Scientist: An arginine on one of the target's helices reaches out to the backbone of the binder's CDR3 loop. The target is TeaD, a bacterial TRAP-T-associated universal stress protein, and the binder is a nanobody, numbered sequentially rather than by an antibody scheme.

Target: MSVFRRILLPLDLTDKHDKALEIAASLAQLSGGEVTLLHVIELIPDLPREEQPDFYDALEKQARQHLQELARRLQEKQVPWHIVILYGQRADEVITYASENAMDLIVLSSHKVDLEKPLTGWATMSYKIGILAQCPVLLVK

Starting design: EVQLVESGGGLVQAGESLRLSCAASGSIDDAILMGWYRQPPGKQREGVAAILSDDLKVYAESVKGRFAISKANAKNTVYLQMNSLRPEDTAVYYCKVVDYDGSYWGQGTQVTVSS

Predicted structure:
Amino acid sequence: MSVFRRILLPLDLTDKHDKALEIAASLAQLSGGEVTLLHVIELIPDLPREEQPDFYDALEKQARQHLQELARRLQEKQVPWHIVILYGQRADEVITYASENAMDLIVLSSHKVDLEKPLTGWATMSYKIGILAQCPVLLVK
Amino acid sequence: EVQLVESGGGLVQAGESLRLSCAASGSIDDAILMGWYRQPPGKQREGVAAILSDDLKVYAESVKGRFAISKANAKNTVYLQMNSLRPEDTAVYYCKVVDYDGSYWGQGTQVTVSS
């Protein structure tokens, strides 16, 4: 089993990723590894971003600013980091990136499941990644 | 799962205004993105305006200064105020909400701007 040295942290630009960021950083410190901060800007299927460059450039600018703030927290912990911004369908891009770049762990913030409605969490983006990814996935609740 | 219902479309003359509403069936407090997209006749759907989680507002260049996006979290509703409408604004307008679990679209409301 590989040591968790190439850790992918997909992010949705909210402030709800603090626990996931701290866990990813701690695992990287223990392994001597690194963290990739990834955000996916959703596209309409089959519509290239170049059809609306100003709209998507503004979304990317905001995403990069947020990810840079998180990268500074990793830098303060002496954890090597990378920033990746992709365009496409959120789960699909995360799964493909992890496979193509030999990530050995995906750390995700995950929505707590409502135990009164157990089937409502089945189709969530985080559970789609958890089922379809070809490397270990850690769901942080 | 969030259900979205748009309203407020119709037929108007160039230079007039419309206000679109998008009512969500659940809370939008944690939404990553709430926005309006449109599909002009014979074209693909395009982004119009969005509110991000930090309340930053983004607009397509073609609507800047004419359209204003807003939200009322207490009503689980996002709005698009469309001023100085042009025939080129004719489209089906769709509401989109992105949250932690997924992305959701409304069924659309027709806006037709006659010259």

Colleague: That arginine is the target's R90. All the structures and binding outcomes here come from computation, not from measurements at the bench.

Scientist: The first trial is A to I at position 50, in CDR2, where alanine only grazes the target's F55. What binding should we expect relative to the running best, our starting design?

Colleague: Likely much impaired. No reliable bound arrangement emerges, perhaps because there is little room for a branched side chain.

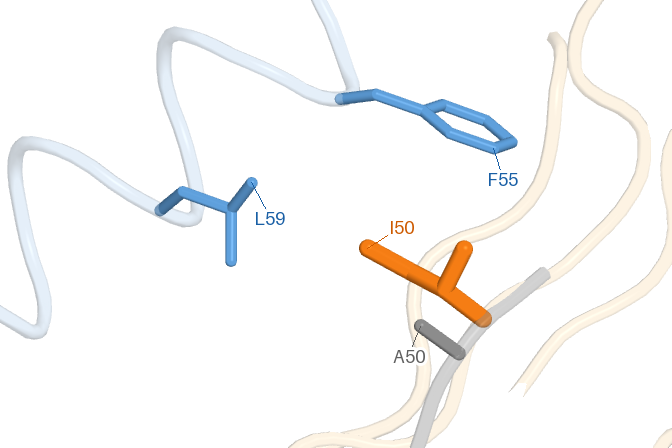
A to I at position 50 near target F55 and L59, with the old side chain gray, the new one orange and target residues blue. Dashes in these pictures mark polar contacts in a single prediction; the text goes by what most predictions agree on, which may be fewer bonds.

Scientist: In CDR1, D30 rests against the target's K16 and forms a salt bridge with it. Does D to E at position 30 bind less well in the prediction?

Colleague: No, about as well. Glutamate keeps both interactions, so either acid's length seems to serve.

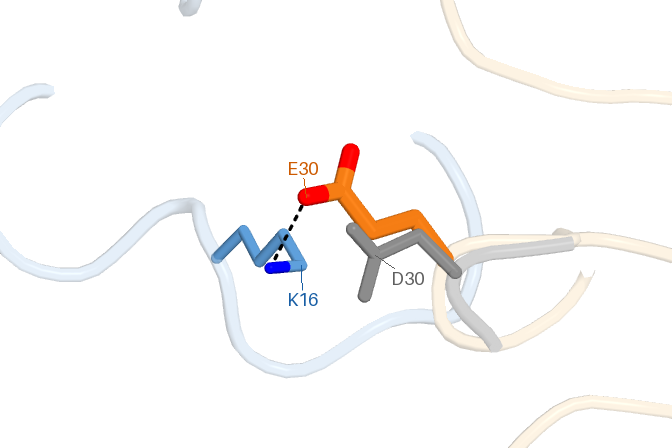
D to E at position 30 beside target K16.

Scientist: V58, in CDR2, packs against the target's helical F55 and A58. What is expected of V to H at position 58?

Colleague: Probably greatly diminished binding. The variant has no dependable placement on the target. A larger, polar ring may fit this nonpolar patch poorly.

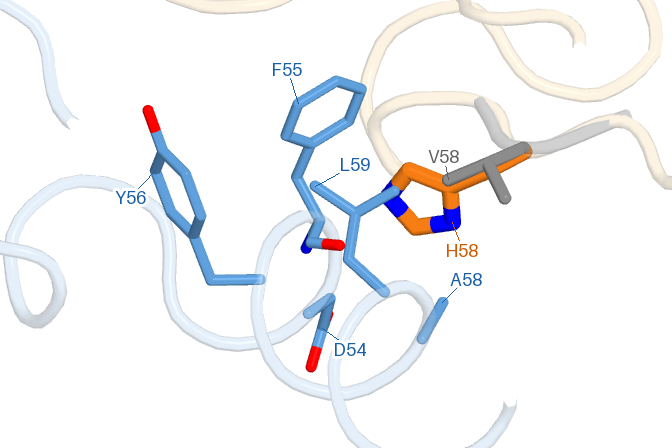
V to H at position 58, laid onto the earlier design's pose, with target F55, A58 and L59.

Scientist: In CDR3, Y100 lies against the target's H111, and S103 hydrogen-bonds to the target's E42. I wonder whether Y to K at position 100, with S to G at position 103, makes a weaker binder.

Colleague: Yes, far weaker by prediction, with no trustworthy complex. Losing the ring or the hydroxyl could matter, but the pair doesn't separate them.

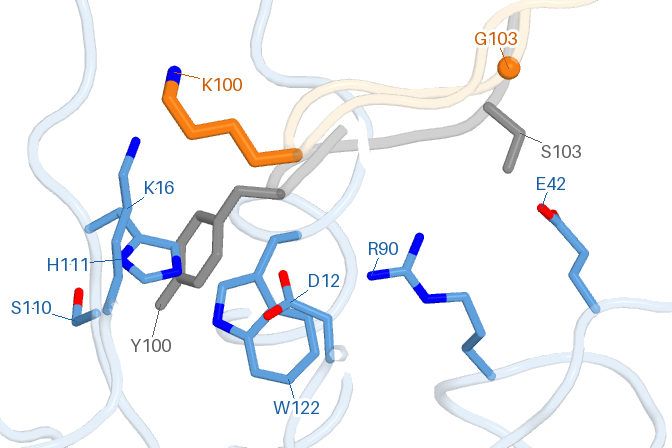
Y to K at position 100 and S to G at position 103, with target residues including E42, R90 and H111.

Scientist: I32, in CDR1, touches the target's D12. Give me the outlook for I to K at position 32.

Colleague: Binding is likely severely impaired, and the docking becomes uncertain. Lysine might seem a natural partner for that aspartate, but the target's R90 is also nearby and may repel it.

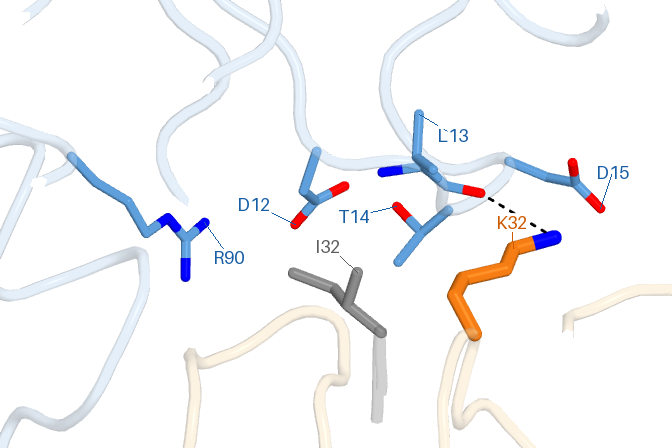
I to K at position 32 near target D12, L13 and R90.

Scientist: Next, D to E at position 30 accompanies D to E at position 101. D30 pairs with target K16, while D101, in CDR3, touches target T124 and bonds backbone to backbone with target M125. Is predicted binding any poorer?

Colleague: No, about equal. Those contacts persist, and E101 also reaches the target's H111. The longer acids seem tolerated, but neither is carried forward.

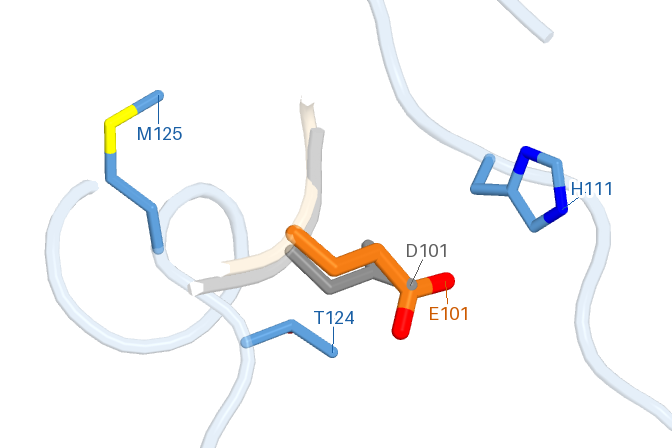
D to E at position 101 with target H111, T124 and M125.

Scientist: L52, in CDR2, sits against the target's L59 and Q62. What should come of L to T at position 52?

Colleague: Probably much poorer binding, with no convincing bound structure. The shorter, more polar threonine may cover that helix less well.

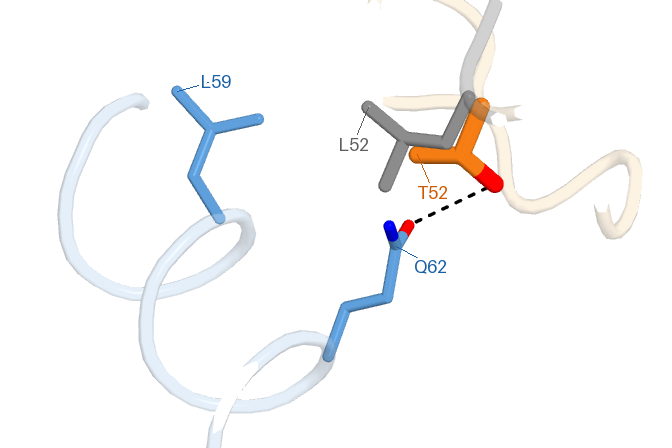
L to T at position 52 near target L59 and Q62.

Scientist: Could you tell me whether S to H at position 103, replacing the serine bonded to target E42, weakens the binder?

Colleague: Yes, greatly, in the prediction, and its placement is unreliable. Both variants lacking this serine fare badly, which suggests that a small hydrogen-bond donor suits the spot.

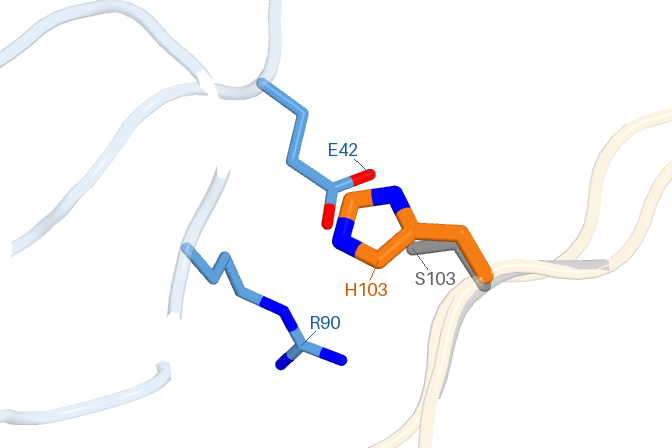
S to H at position 103, laid onto the earlier design's pose, with target E42 and R90.

Scientist: L56, in CDR2, leans on the target's Q62. How should L to S at position 56 compare with the running best?

Colleague: Binding is likely improved, and this becomes the running best. Serine hydrogen-bonds to that glutamine. Meanwhile the binder's D54 loses its own bond there, L52 leaves target L59, and D30 stops packing on target K16. A polar residue may simply suit the glutamine better than leucine does.

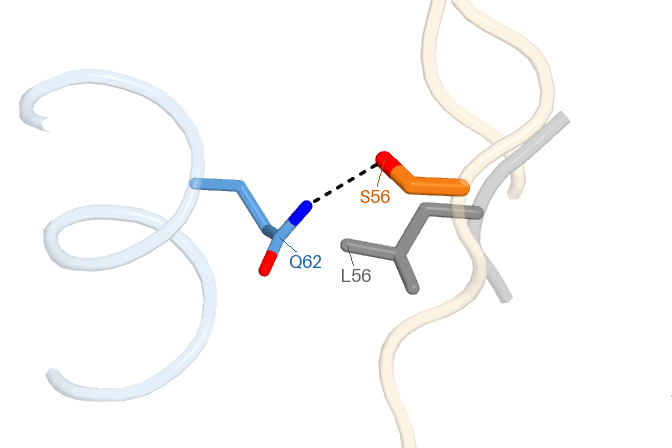
L to S at position 56 beside target Q62.

Scientist: Now take I to D at position 32 with L to M at position 33, both in CDR1. I32 contacts target D12, and L33 just brushes target L59. Is this variant expected to bind less well?

Colleague: No, better, and both replacements carry forward. D32 forms a salt bridge with target R90, hydrogen-bonds to the backbone of target L13, and packs against that residue and target D12, despite the latter's like charge. M33 still only brushes target L59, while Y100 gains contact with target D12, H17 and M125. An acid near the arginine would fit the lysine result, but neither replacement is isolated here.

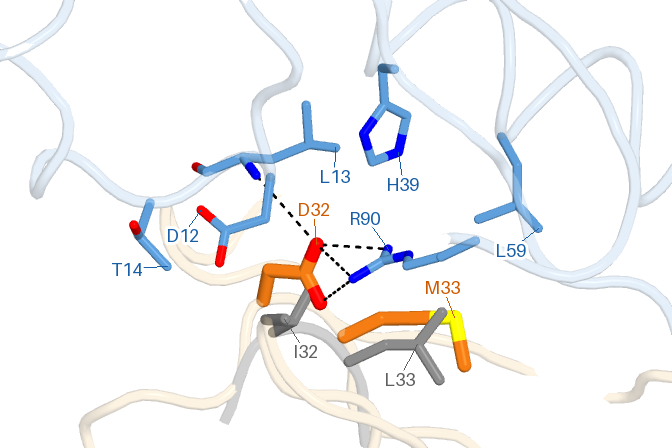
I to D at position 32 and L to M at position 33, with target D12, L13, L59 and R90.

Scientist: Y100 now packs against the target's D12, H17, S109 and M125, and hydrogen-bonds to that serine's backbone. What is expected of Y to Q at position 100?

Colleague: Probably little change, so tyrosine stays. Glutamine keeps the bond to target S109, packs against target S110 and H111, and hydrogen-bonds to target H111 and M125, though D99 loses its bond to target R90. Polar contacts may make up for the missing ring.

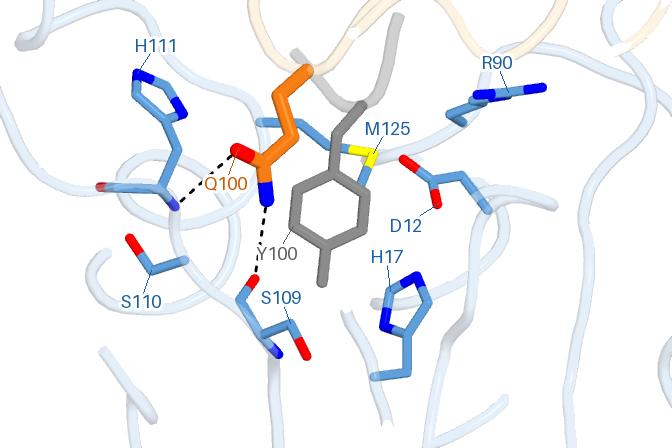
Y to Q at position 100 with target S109, S110, H111 and M125.

Scientist: D99, in CDR3, bonds through its backbone to target R90. Might D to H at position 99 make a weaker binder?

Colleague: Not weaker, roughly equivalent by prediction, and it isn't kept. Histidine makes no lasting target contact, and Y100 loses hold of target S109. The contacts don't explain why that costs so little.

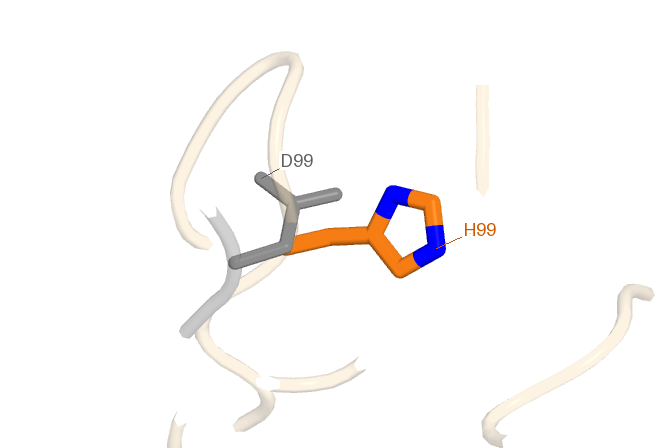
D to H at position 99, with no target residue close enough to be drawn.

Scientist: S56 hydrogen-bonds to target Q62. Give me the forecast for S to Q at position 56.

Colleague: Binding is likely comparable, so serine remains. The new glutamine rests against target Q62 without the hydrogen bond. Polarity may therefore matter more here than that particular bond.

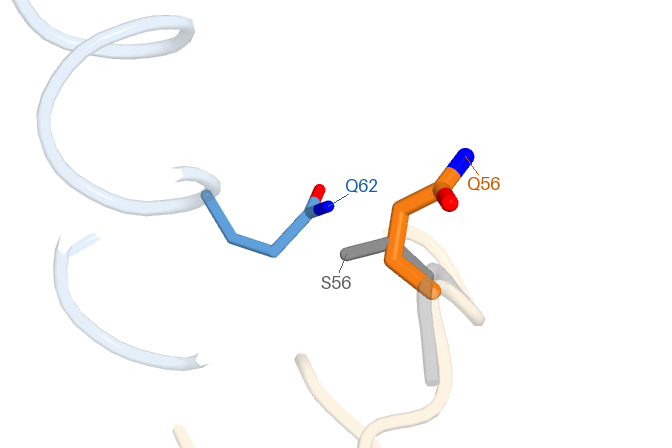
S to Q at position 56 beside target Q62.

Scientist: Y100 still contacts target D12, H17, S109 and M125. Does Y to W at position 100 bind less well in the model?

Colleague: No, better, making it the running best. Tryptophan packs against target P10, L11, D12, H17, R90, L108 and M125. It keeps the hydrogen bond to the backbone of target S109, and its own backbone bonds to target R90. The larger ring probably fills this pocket more fully while still offering a donor, as tyrosine and glutamine do.

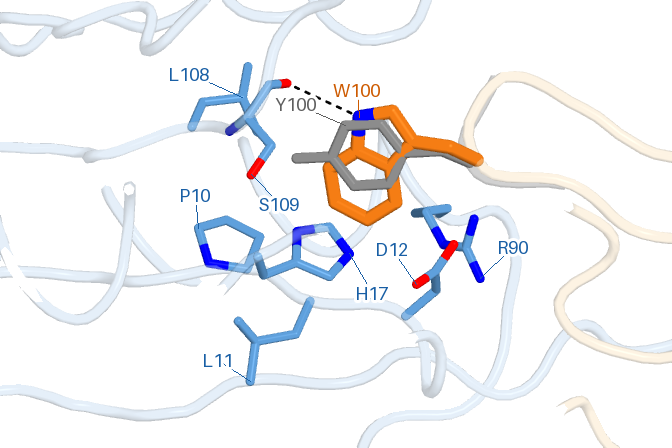
Y to W at position 100 among target P10, L11, D12, H17, R90, L108 and S109.

Scientist: L52 currently touches target Q62, and V58 touches target F55, A58 and L59. What is expected of L to T at position 52 with V to E at position 58?

Colleague: Probably greatly diminished binding. T52 packs against and hydrogen-bonds to target Q62, while S56 loses its bond there. E58 keeps target A58 and L59 but loses F55. The binder's E61 comes close to the like-charged target D54, and W100 loses target R90. Charge on a nonpolar patch may hurt, but threonine alone already fares badly in the earlier trial, so the glutamate's share is unclear.

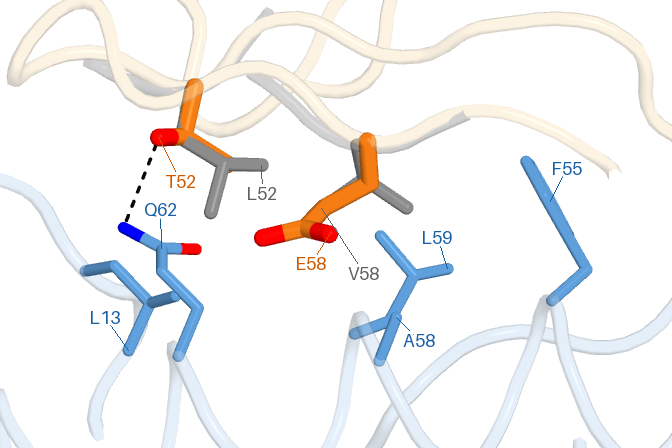
L to T at position 52 and V to E at position 58, with target F55, A58, L59 and Q62.

Scientist: G102, in CDR3, has no persistent target contact in the running best. I wonder whether G to D at position 102 weakens the binder.

Colleague: It is predicted to be stronger, in fact, and becomes the running best. D102 bonds through its backbone to target R90, while D32 loses its salt bridge to that arginine and W100 loses touch with it. W100 gains packing on target S109, and D101 regains its backbone bond with target M125, though E61 sits near target D54. Replacing flexible glycine may steady the loop, and an acid may suit the arginine's surroundings.

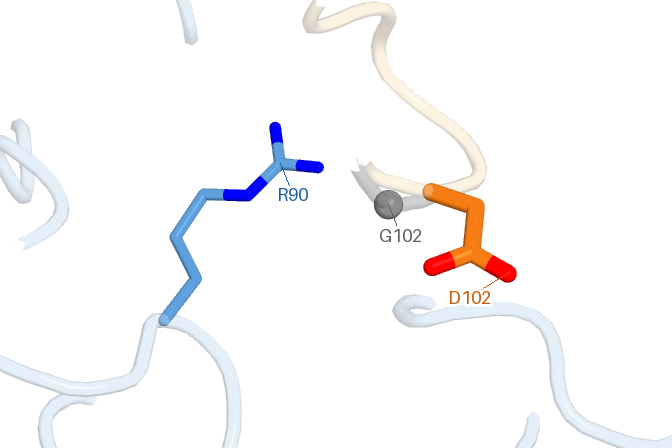
G to D at position 102 beside target R90.

Scientist: D101 now hydrogen-bonds to target H111, touches target T124 and pairs with the backbone of target M125. What is the outlook for D to G at position 101?

Colleague: Binding is likely impaired, so aspartate stays. Glycine only skims target T124 and M125. W100 loses packing on target K16 and S109, and D102 loses its bond to target R90, although D30 and D32 recover contacts with target K16 and R90, respectively. Since glutamate is tolerated here, a side chain may help hold the loop in place.

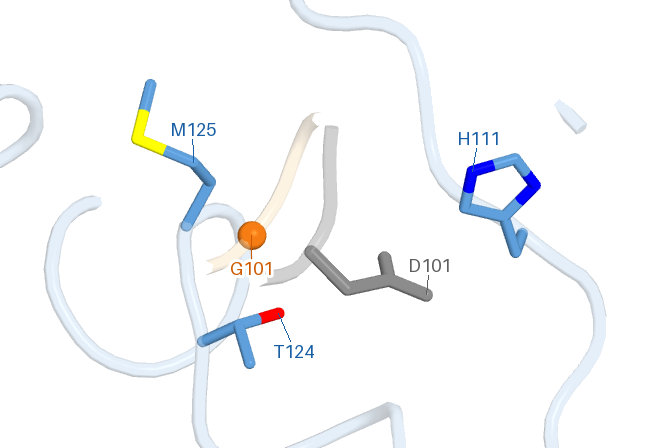
D to G at position 101 with target H111, T124 and M125.

Scientist: Which design is best overall?

Colleague: The one combining I to D at position 32, L to M at position 33, L to S at position 56, Y to W at position 100 and G to D at position 102. Its modelled interface is confident, and its predicted binding is far better than the starting design's.

Final design: EVQLVESGGGLVQAGESLRLSCAASGSIDDADMMGWYRQPPGKQREGVAAILSDDSKVYAESVKGRFAISKANAKNTVYLQMNSLRPEDTAVYYCKVVDWDDSYWGQGTQVTVSS

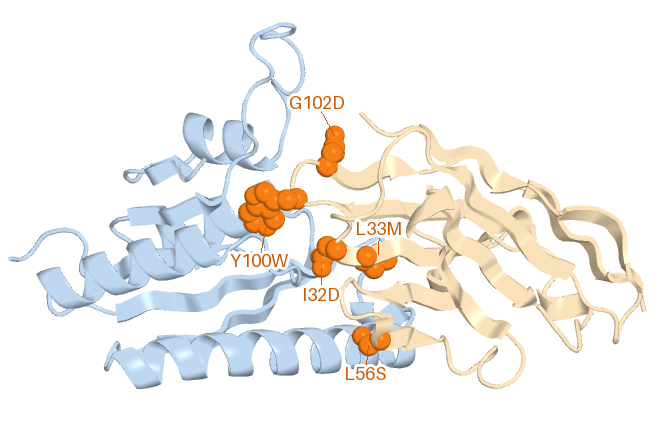
The whole final complex, with the target pale blue, the binder pale orange and side chains that differ from the start as orange spheres.

Scientist: What does this target want from a binder?

Colleague: The predictions favor a CDR3 with tryptophan at position 100, filling the pocket around target P10, H17 and L108 and bonding to the backbone of target S109. Beside it they favor an acid at 101, aspartate over glycine at 102 near target R90, and serine at 103 facing target E42.

Along the target helix bearing F55 and Q62, they favor small, nonpolar residues at binder positions 50 and 58, leucine at 52 and a polar residue at 56. Aspartate at 32 suits the loop around target L13, though it is only seen alongside M33. The binder's K96 also pairs with target E42, and its framework Y37, Q44 and R45 cover the patch formed by target I44, L47 and F55, but no trial probes those positions.

The predictions argue against lysine at 32, isoleucine at 50, threonine at 52, histidine at 58 or 103, and glycine at 101.